The binder covered a mostly helical surface of a DUF4364 domain-containing protein from Eubacteriales, where a patch of nonpolar side chains lay among charged ones. The binder was a nanobody (VHH), and it met this surface mainly through its CDR3 loop. All structures and outcomes here were computed, and none of these nanobodies was made or measured.

Target, possibly one domain of the full protein: MSEISIAESKIQILYLVDRAPGVSYHLLMEKCMESLYTDFFTFSRAYEELISGNLMDKSQSGAFAGDSVVGSTENLTLTDGGRAVLKDLMSSLSASLIQHLNETADTIIEEVSKNSGITASLELTEDNKYRVNLAYKGDGKPFSATLTVDDEETAMKLCKNWKECCTKASGELIKLITGS

Starting nanobody: QVQLVESGGGLVQTGGSLRLSCAASGRTSIIYAIGWFRQAPGKEREFVSSIEWNGGNTFYANSVKGRFTISRDNAKNTVYLQMNSLKAEDTAVYYCAADVFFAIEPEDEGEYLYWGQGTQVTVSS

Predicted structure:
């Protein structure tokens, strides 16, 4: 059961996205539900109203950025309007709420740092196969792979699971090729 | 840090009138709208009326339309609810509330972040 209102959820979202620009929808939702006790319905309404009210933007999915790429899904930033509203609200927030929000934002930032440079995409090729592009730039040791698979289910599993497997996958490939 | 204080409640006979006031203090620059809600004993809190802080757009519940008028005095940071032709079913605790976002549904109490303590209105025959 949700213990917070839609208005309170909007505050949480604005604050967290300001602290962690580019956070993915799923990570934001997960942290709001786990750490701030927001139910999915309340979060979803607050999120949709912030987007439709032009206080928050979604960035393009799957595009390379020269400097950084965060996740393989939609990434969130505040608009100028959203930043202005949050700035006006800051003096109205209780110290305990601010502390909880900062703690939550710190976990988001830490998780984004671990996953920085992790990308996955798929595209349908002309011969009706799926080209899957996987990349990981963590710790300055880039790894990328392009795979062609016959079915969409396999392609989607590759993209979905890459984030969790990427650091192990490169090590296992090295072991395989070097004969260890 | 928006504080809201209601006043003007009391006992009135059917057909009479009352004017409620909602005085806002603190960081009132963040207020988008003020709404009035009411709660009768044993019932859920229900929307009465709202007014946008700037621009002056107003909304009314069907049960009070034509009888109640909401207004704002910018110089006093105060919102008024003029209640005319009062009926027994208007008996309730009346609350004002502040919306600090661009709420799409002003009648939904979940859109309001700050609430007053309420003022009792009793309509007797």
């Amino acid at each position: 059961m949700s213990e917070i209102s839609i208005a309170e959820s909007k505050i949480q979202i604005l604050y967290l996205v300001d602290r962690a620009p580019g956070v993915s929808y799923h990570l934001l939702m997960e942290k709001c539900m786990e750490s701030l006790y927001t139910d999915f319905f309340t979060f979803s309404r607050a999120y949709e109203e912030l987007i439709s009210g032009n206080l928050m933007d979604k960035s393009q999915s799957g595009a390379f950025a020269g400097d950084s790429v965060v996740g393989s899904t939609e990434n969130l930033t505040l608009t100028d309007g959203g930043r202005a509203v949050l700035k006006d609200l800051m003096s109205s927030l209780s110290a305990s709420l601010i502390q909880h929000l900062n703690e939550t934002a710190d976990t988001i930032i830490e998780e984004v740092s671990k996953n920085s440079g992790i990308t996955a995409s798929l595209e349908l090729t002309e011969d009706n196969k799926y080209r899957v592009n996987l990349a990981y730039k963590g710790d300055g040791k880039p790894f990328s792979a392009t795979l062609t698979v016959d079915d969409e289910e396999t392609a989607m599993k590759l993209c979905k699971n890459w984030k969790e497997c990427c650091t192990k996958a490169s090590g296992e490939l090295i072991k395989l090729i070097t004969g260890s | 840090q928006v504080q809201l204080v209601e006043s003007g409640g009391g006992l009135v006979q059917t057909g009479g009138s009352l004017r409620l006031s909602c005085a806002a203090s603190g960081r009132t620059s963040i207020i988008y709208a003020i709404g009035w809600f009411r709660q009768a004993p044993g019932k859920e809190r229900e929307f009465v009326s709202s007014i946008e802080w700037n621009g002056g757009n107003t909304f009314y519940a069907n049960s009070v339309k034509g009888r109640f008028t909401i207004s704002r005095d910018n110089a006093k940071n105060t919102v008024y609810l003029q209640m005319n032709s009062l009926k027994a079913e208007d008996t309730a605790v009346y609350y004002c509330a502040a919306d600090v976002f661009f709420a799409i549904e002003p009648e939904d109490e979940g859109e309001y972040l700050y609430w007053g303590q309420g003022t009792q209105v009793t309509v007797s025959s």

Residues are numbered sequentially along each chain, not by an antibody scheme. At the start, binder F101 sat against target A7, K10, I11, L14, V85 and L89, while the CDR3 acids E105, D108 and E111 all paired with target R45. CDR1 lay near target D88.

The E111->S swap was predicted to hurt binding. In CDR3, E111 had formed salt bridges with target K10 and R45, though it also lay near the like charge of target E49. Serine is too short and lacks the charge to replace those bridges, and the variant could not be placed reliably on the target.

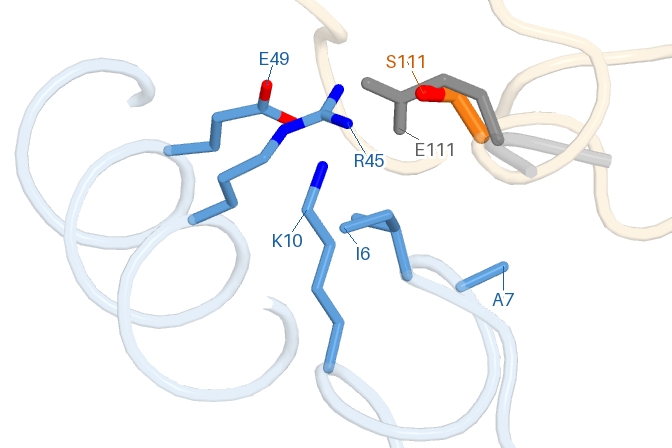
E111->S near target K10, R45 and E49, with the old side chain gray, the new one orange and the target's residues blue. Here and below, any dashes link polar atoms that lie close in one sampled model; the discussion ignores those that don't recur across predictions.

The E111->H variant was dropped, as it was expected to bind less well. Histidine is larger than serine and can form hydrogen bonds, but it offers no negative charge to target K10 and R45. The binding mode was again uncertain.

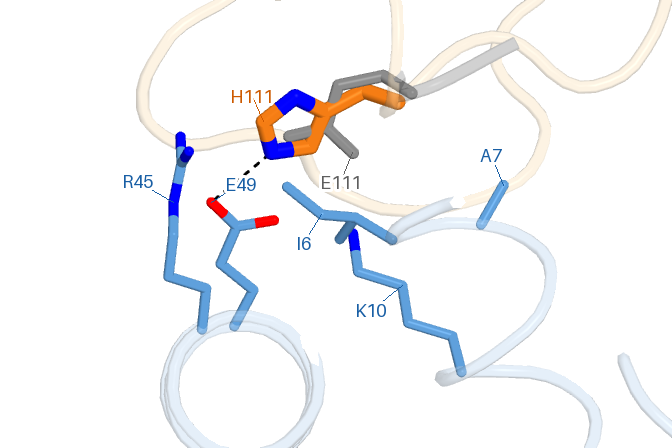
E111->H with target I6, A7, K10, R45 and E49.

The modelled interaction of the E111->Q variant lost strength against the best design so far, still the starting one. Glutamine keeps nearly the shape of glutamate without its charge, yet it too gave no dependable placement. Together, these swaps suggested that the attraction to target K10 and R45 outweighed any repulsion from E49.

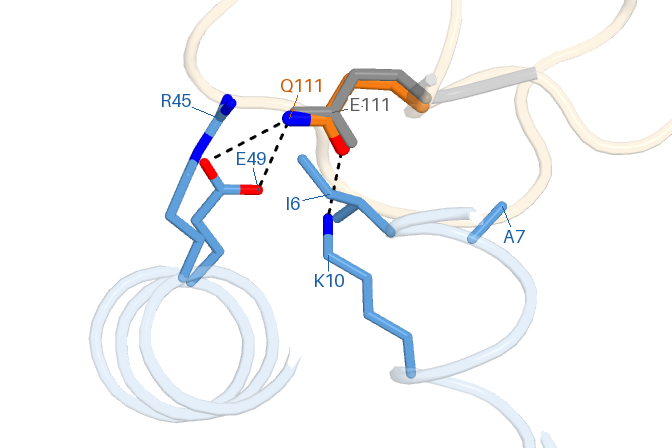
E111->Q beside target K10, R45 and E49.

In terms of predicted binding, G110->L was a step backward. This CDR3 glycine had made backbone-to-backbone hydrogen bonds with target I6 and A7, and with leucine there the position of the binder became unclear. So close an approach to the start of a helix probably needed the small size or backbone freedom of glycine.

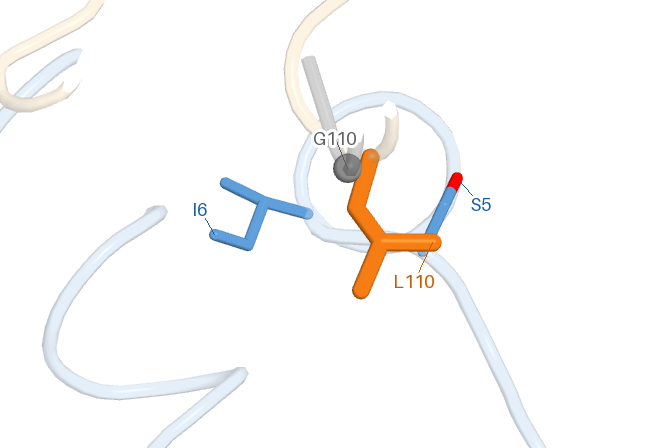
G110->L next to target S5 and I6.

The Y112->S swap hurt computed binding badly. Y112, also in CDR3, had only grazed target A7, yet serine left the binder without a well-defined placement. The loss of so slight a contact did not explain the result.

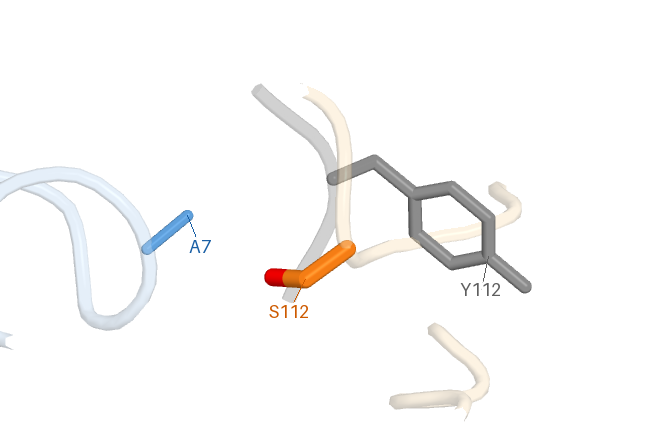
Y112->S with target A7.

The E105->Y variant was a keeper, predicted to bind far better. CDR3 gave up a salt bridge to target R45, and the tyrosine packed against that arginine instead. Elsewhere, binder F101 reached target L55, while binder F102 gained a backbone hydrogen bond to K10 and a contact with S52. An aromatic ring suits the long, flat-tipped side chain of arginine, and with D108 and E111 already supplying negative charge, another acid may have been of little use. Later variants all carried Y105 unless that position was itself swapped.

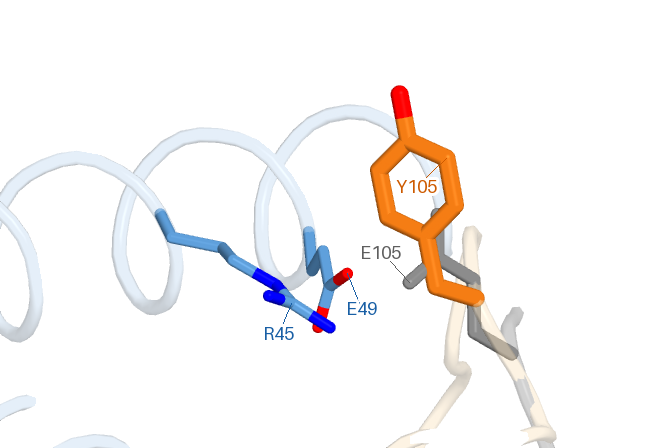
E105->Y beside target R45 and E49.

The interaction made by the R27->Y variant was computed to be weaker than that of the best design so far. In that design, R27 of CDR1 both lay against target D88 and formed a salt bridge with it. Tyrosine kept only the packing, and binder I104 lost its backbone hydrogen bond to target E49. That distant loss hinted that the ring had shifted how the binder sat.

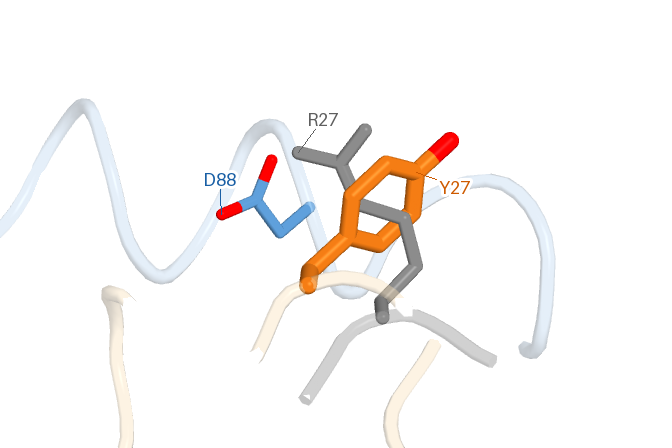
R27->Y with target D88.

For predicted binding, I30->L was an improvement, and it was carried forward. In the best design so far, this CDR1 isoleucine had touched target D88, and leucine added target V85. The two side chains are equal in size, but leucine branches farther from the backbone, which likely let it reach the edge of the nonpolar patch.

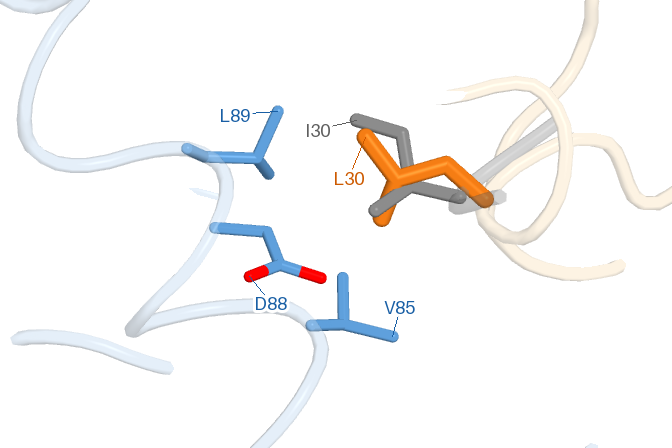
I30->L among target V85, D88 and L89.

The Y112->K swap was expected to hurt binding severely. A flexible, positive side chain replaced the ring that had brushed target A7, and no trustworthy arrangement of the complex emerged. Length alone evidently could not stand in for tyrosine.

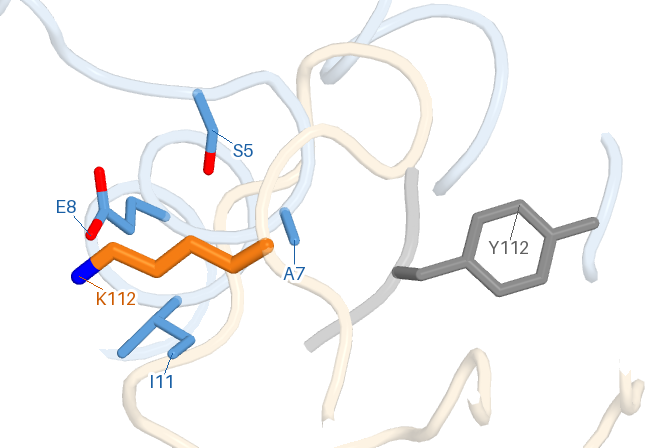
Y112->K laid onto the earlier design's pose, with target S5, A7, E8 and I11.

The D108->Y variant was set aside, with weaker predicted binding. D108 in CDR3 had formed a salt bridge with target R45, whereas tyrosine found no lasting contact with the target, and binder L30 came away from V85. The acid-to-ring exchange that had paid off at position 105 did not transfer, even though both residues faced the same arginine.

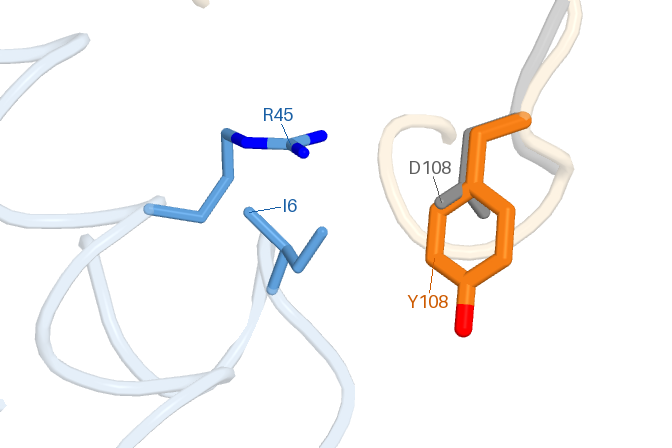
D108->Y near target I6 and R45.

The modelled interaction of the D108->E variant lost a great deal of strength against the best design so far. Glutamate kept the charge, but the salt bridge to target R45 dwindled to a glancing contact. The extra methylene presumably put the carboxylate in the wrong place, so the position seemed to need the length of aspartate as well as its charge.

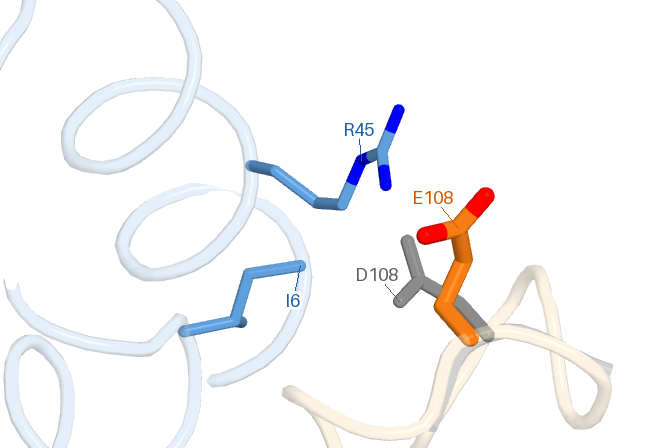
D108->E near target I6 and R45.

In computed binding, F101->D was a long step backward. The CDR3 phenylalanine had nestled among target A7, K10, I11, L14, L55, V85 and L89, while aspartate only skimmed L55. Binder R27 also left target D88 for a hydrogen bond to S91, and L30 lost V85. New contacts from binder Q1 to target S92 and from F102 to K10 did not compensate. A short, charged side chain would fill this largely nonpolar pocket poorly and be costly to bury there.

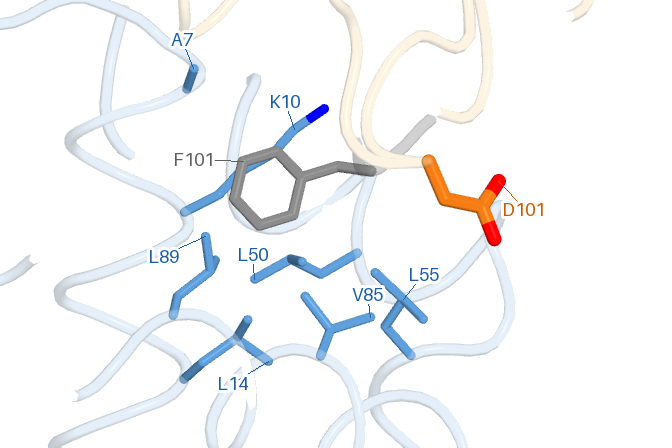
F101->D among target A7, K10, L14, L50, L55, V85 and L89.

The L113->W swap was predicted to weaken binding. The CDR3 leucine had rested on target A7 and I11, whereas tryptophan touched E8, I11 and L89 and formed a hydrogen bond with S92. Those local gains came with losses elsewhere: binder L30 left target V85, F101 left L55, and F102 lost its backbone hydrogen bond to K10. The bulky ring may have pushed the rest of the interface out of register.

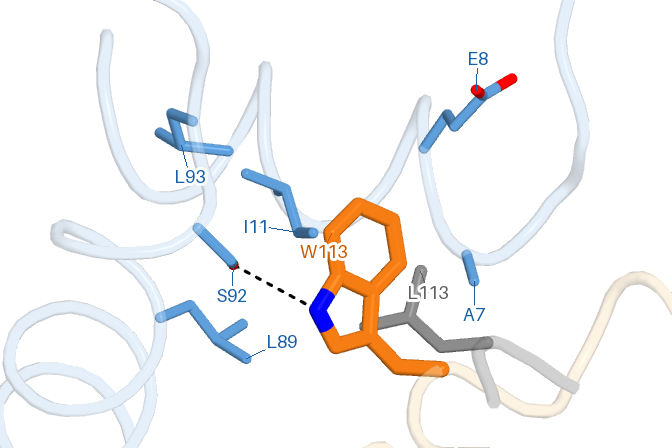
L113->W with target A7, E8, I11, L89, S92 and L93.

The Y112->F variant was discarded, as it was expected to bind far worse. Only the hydroxyl was removed, and phenylalanine grazed target A7 just as tyrosine had. The target contacts offered no explanation. One possibility was that the hydroxyl helped hold CDR3 in shape through an interaction within the binder.

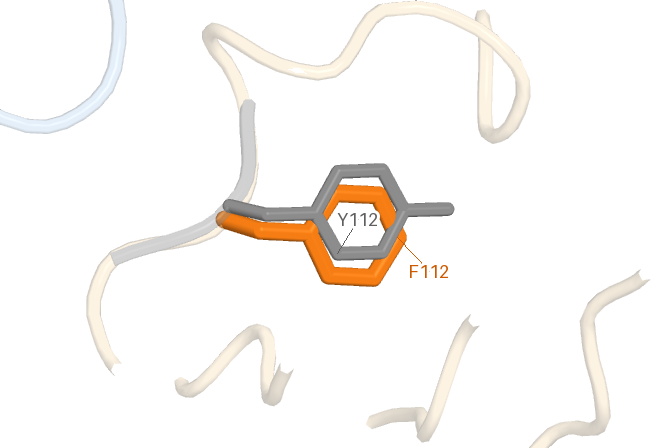
Close-up of the Y112->F swap.

The computed interaction of the Y112->R variant fell well below that of the best design so far. Arginine has a flat end group and can donate hydrogen bonds, but in place of the light touch on target A7 it left the whole binding mode in doubt. With serine, lysine and phenylalanine also faring badly, the position appeared to need both the ring and the hydroxyl.

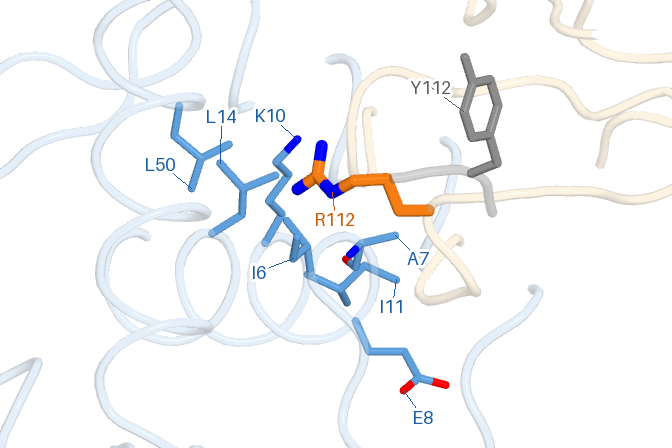
Y112->R laid onto the earlier design's pose, with target I6, A7, E8, K10, I11, L14 and L50.

In terms of predicted binding, Y105->N was a major setback. Tyrosine had lain against target R45, while the smaller asparagine made only marginal contact with R45 and E49. This suggested that the earlier gain at position 105 came from the broad face of the ring, and not merely from removing a negative charge.

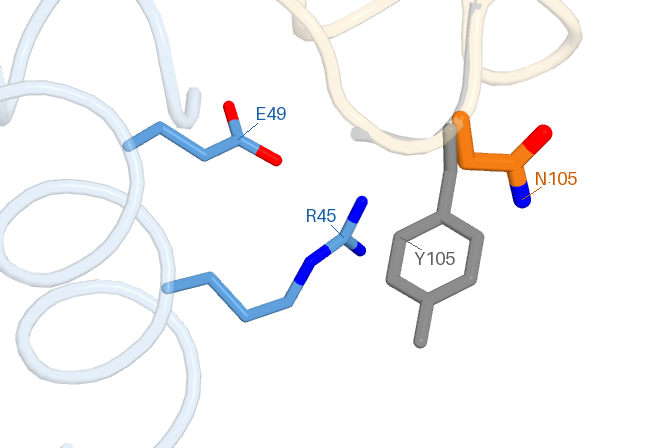
Y105->N beside target R45 and E49.

The R27->I swap helped modelled binding and was kept. Isoleucine stayed against target D88 without the salt bridge. Binder L30 gained target L89, F101 gained L50, and Y114 formed a hydrogen bond with S92. In exchange, F101 lost V85, L113 lost A7, and G110 lost its backbone hydrogen bond to I6. Since tyrosine had also removed the bridge and fared worse, the benefit probably came from a compact side chain letting the binder settle differently, though the mixed contact changes did not establish this.

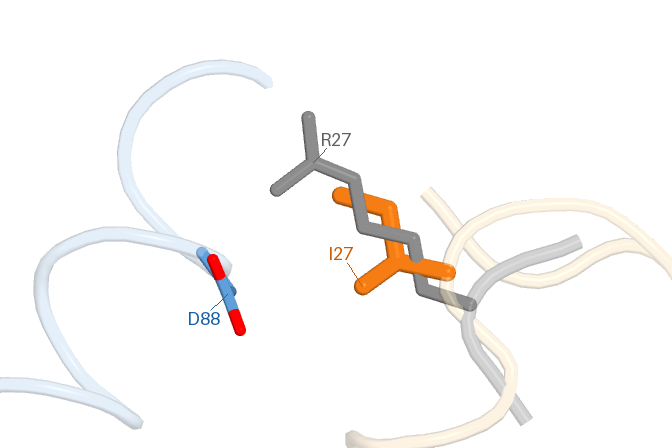
R27->I with target D88.

The best design overall carried R27->I + I30->L + E105->Y. It was predicted to bind far better than the starting nanobody, and its interface was modelled with confidence.

Final nanobody: QVQLVESGGGLVQTGGSLRLSCAASGITSLIYAIGWFRQAPGKEREFVSSIEWNGGNTFYANSVKGRFTISRDNAKNTVYLQMNSLKAEDTAVYYCAADVFFAIYPEDEGEYLYWGQGTQVTVSS

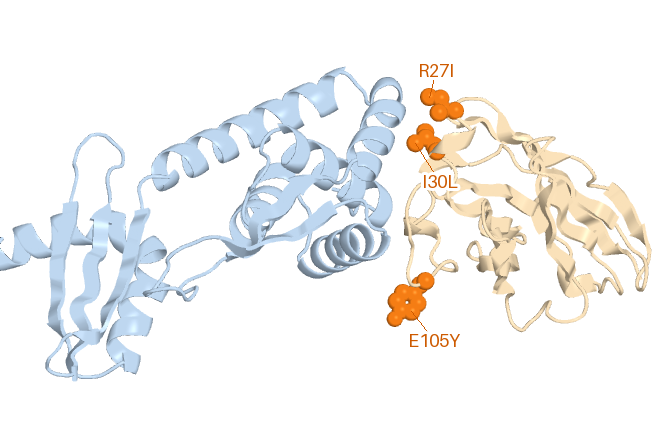
The whole final complex, with the target pale blue, the binder pale orange and the side chains that differ from the start as orange spheres.

The predictions favored a large nonpolar anchor at binder position 101, where phenylalanine met target K10, I11, L14, L50, L55 and L89. Around it they favored medium-sized aliphatic side chains: I27 against target D88, L30 against V85, D88 and L89, and L113 on I11. On the charged side, they favored tyrosine at 105 lying against target R45, aspartate at 108 pairing with it, and glutamate at 111 bridging both R45 and K10. Backbone hydrogen bonds from binder F102, I104 and G110 to target K10, E49 and A7 also held CDR3 in place, although of these positions only 110 was varied.

The predictions weighed against a charge in the pocket at 101, a small polar residue at 105, a longer acid at 108, the loss of the acid at 111, and a bulky side chain in place of G110. Aromatic rings fared worse at 27, 108 and 113. Every replacement tried for Y112 was heavily penalized, so the predictions favored keeping that tyrosine despite how little of the target it touched.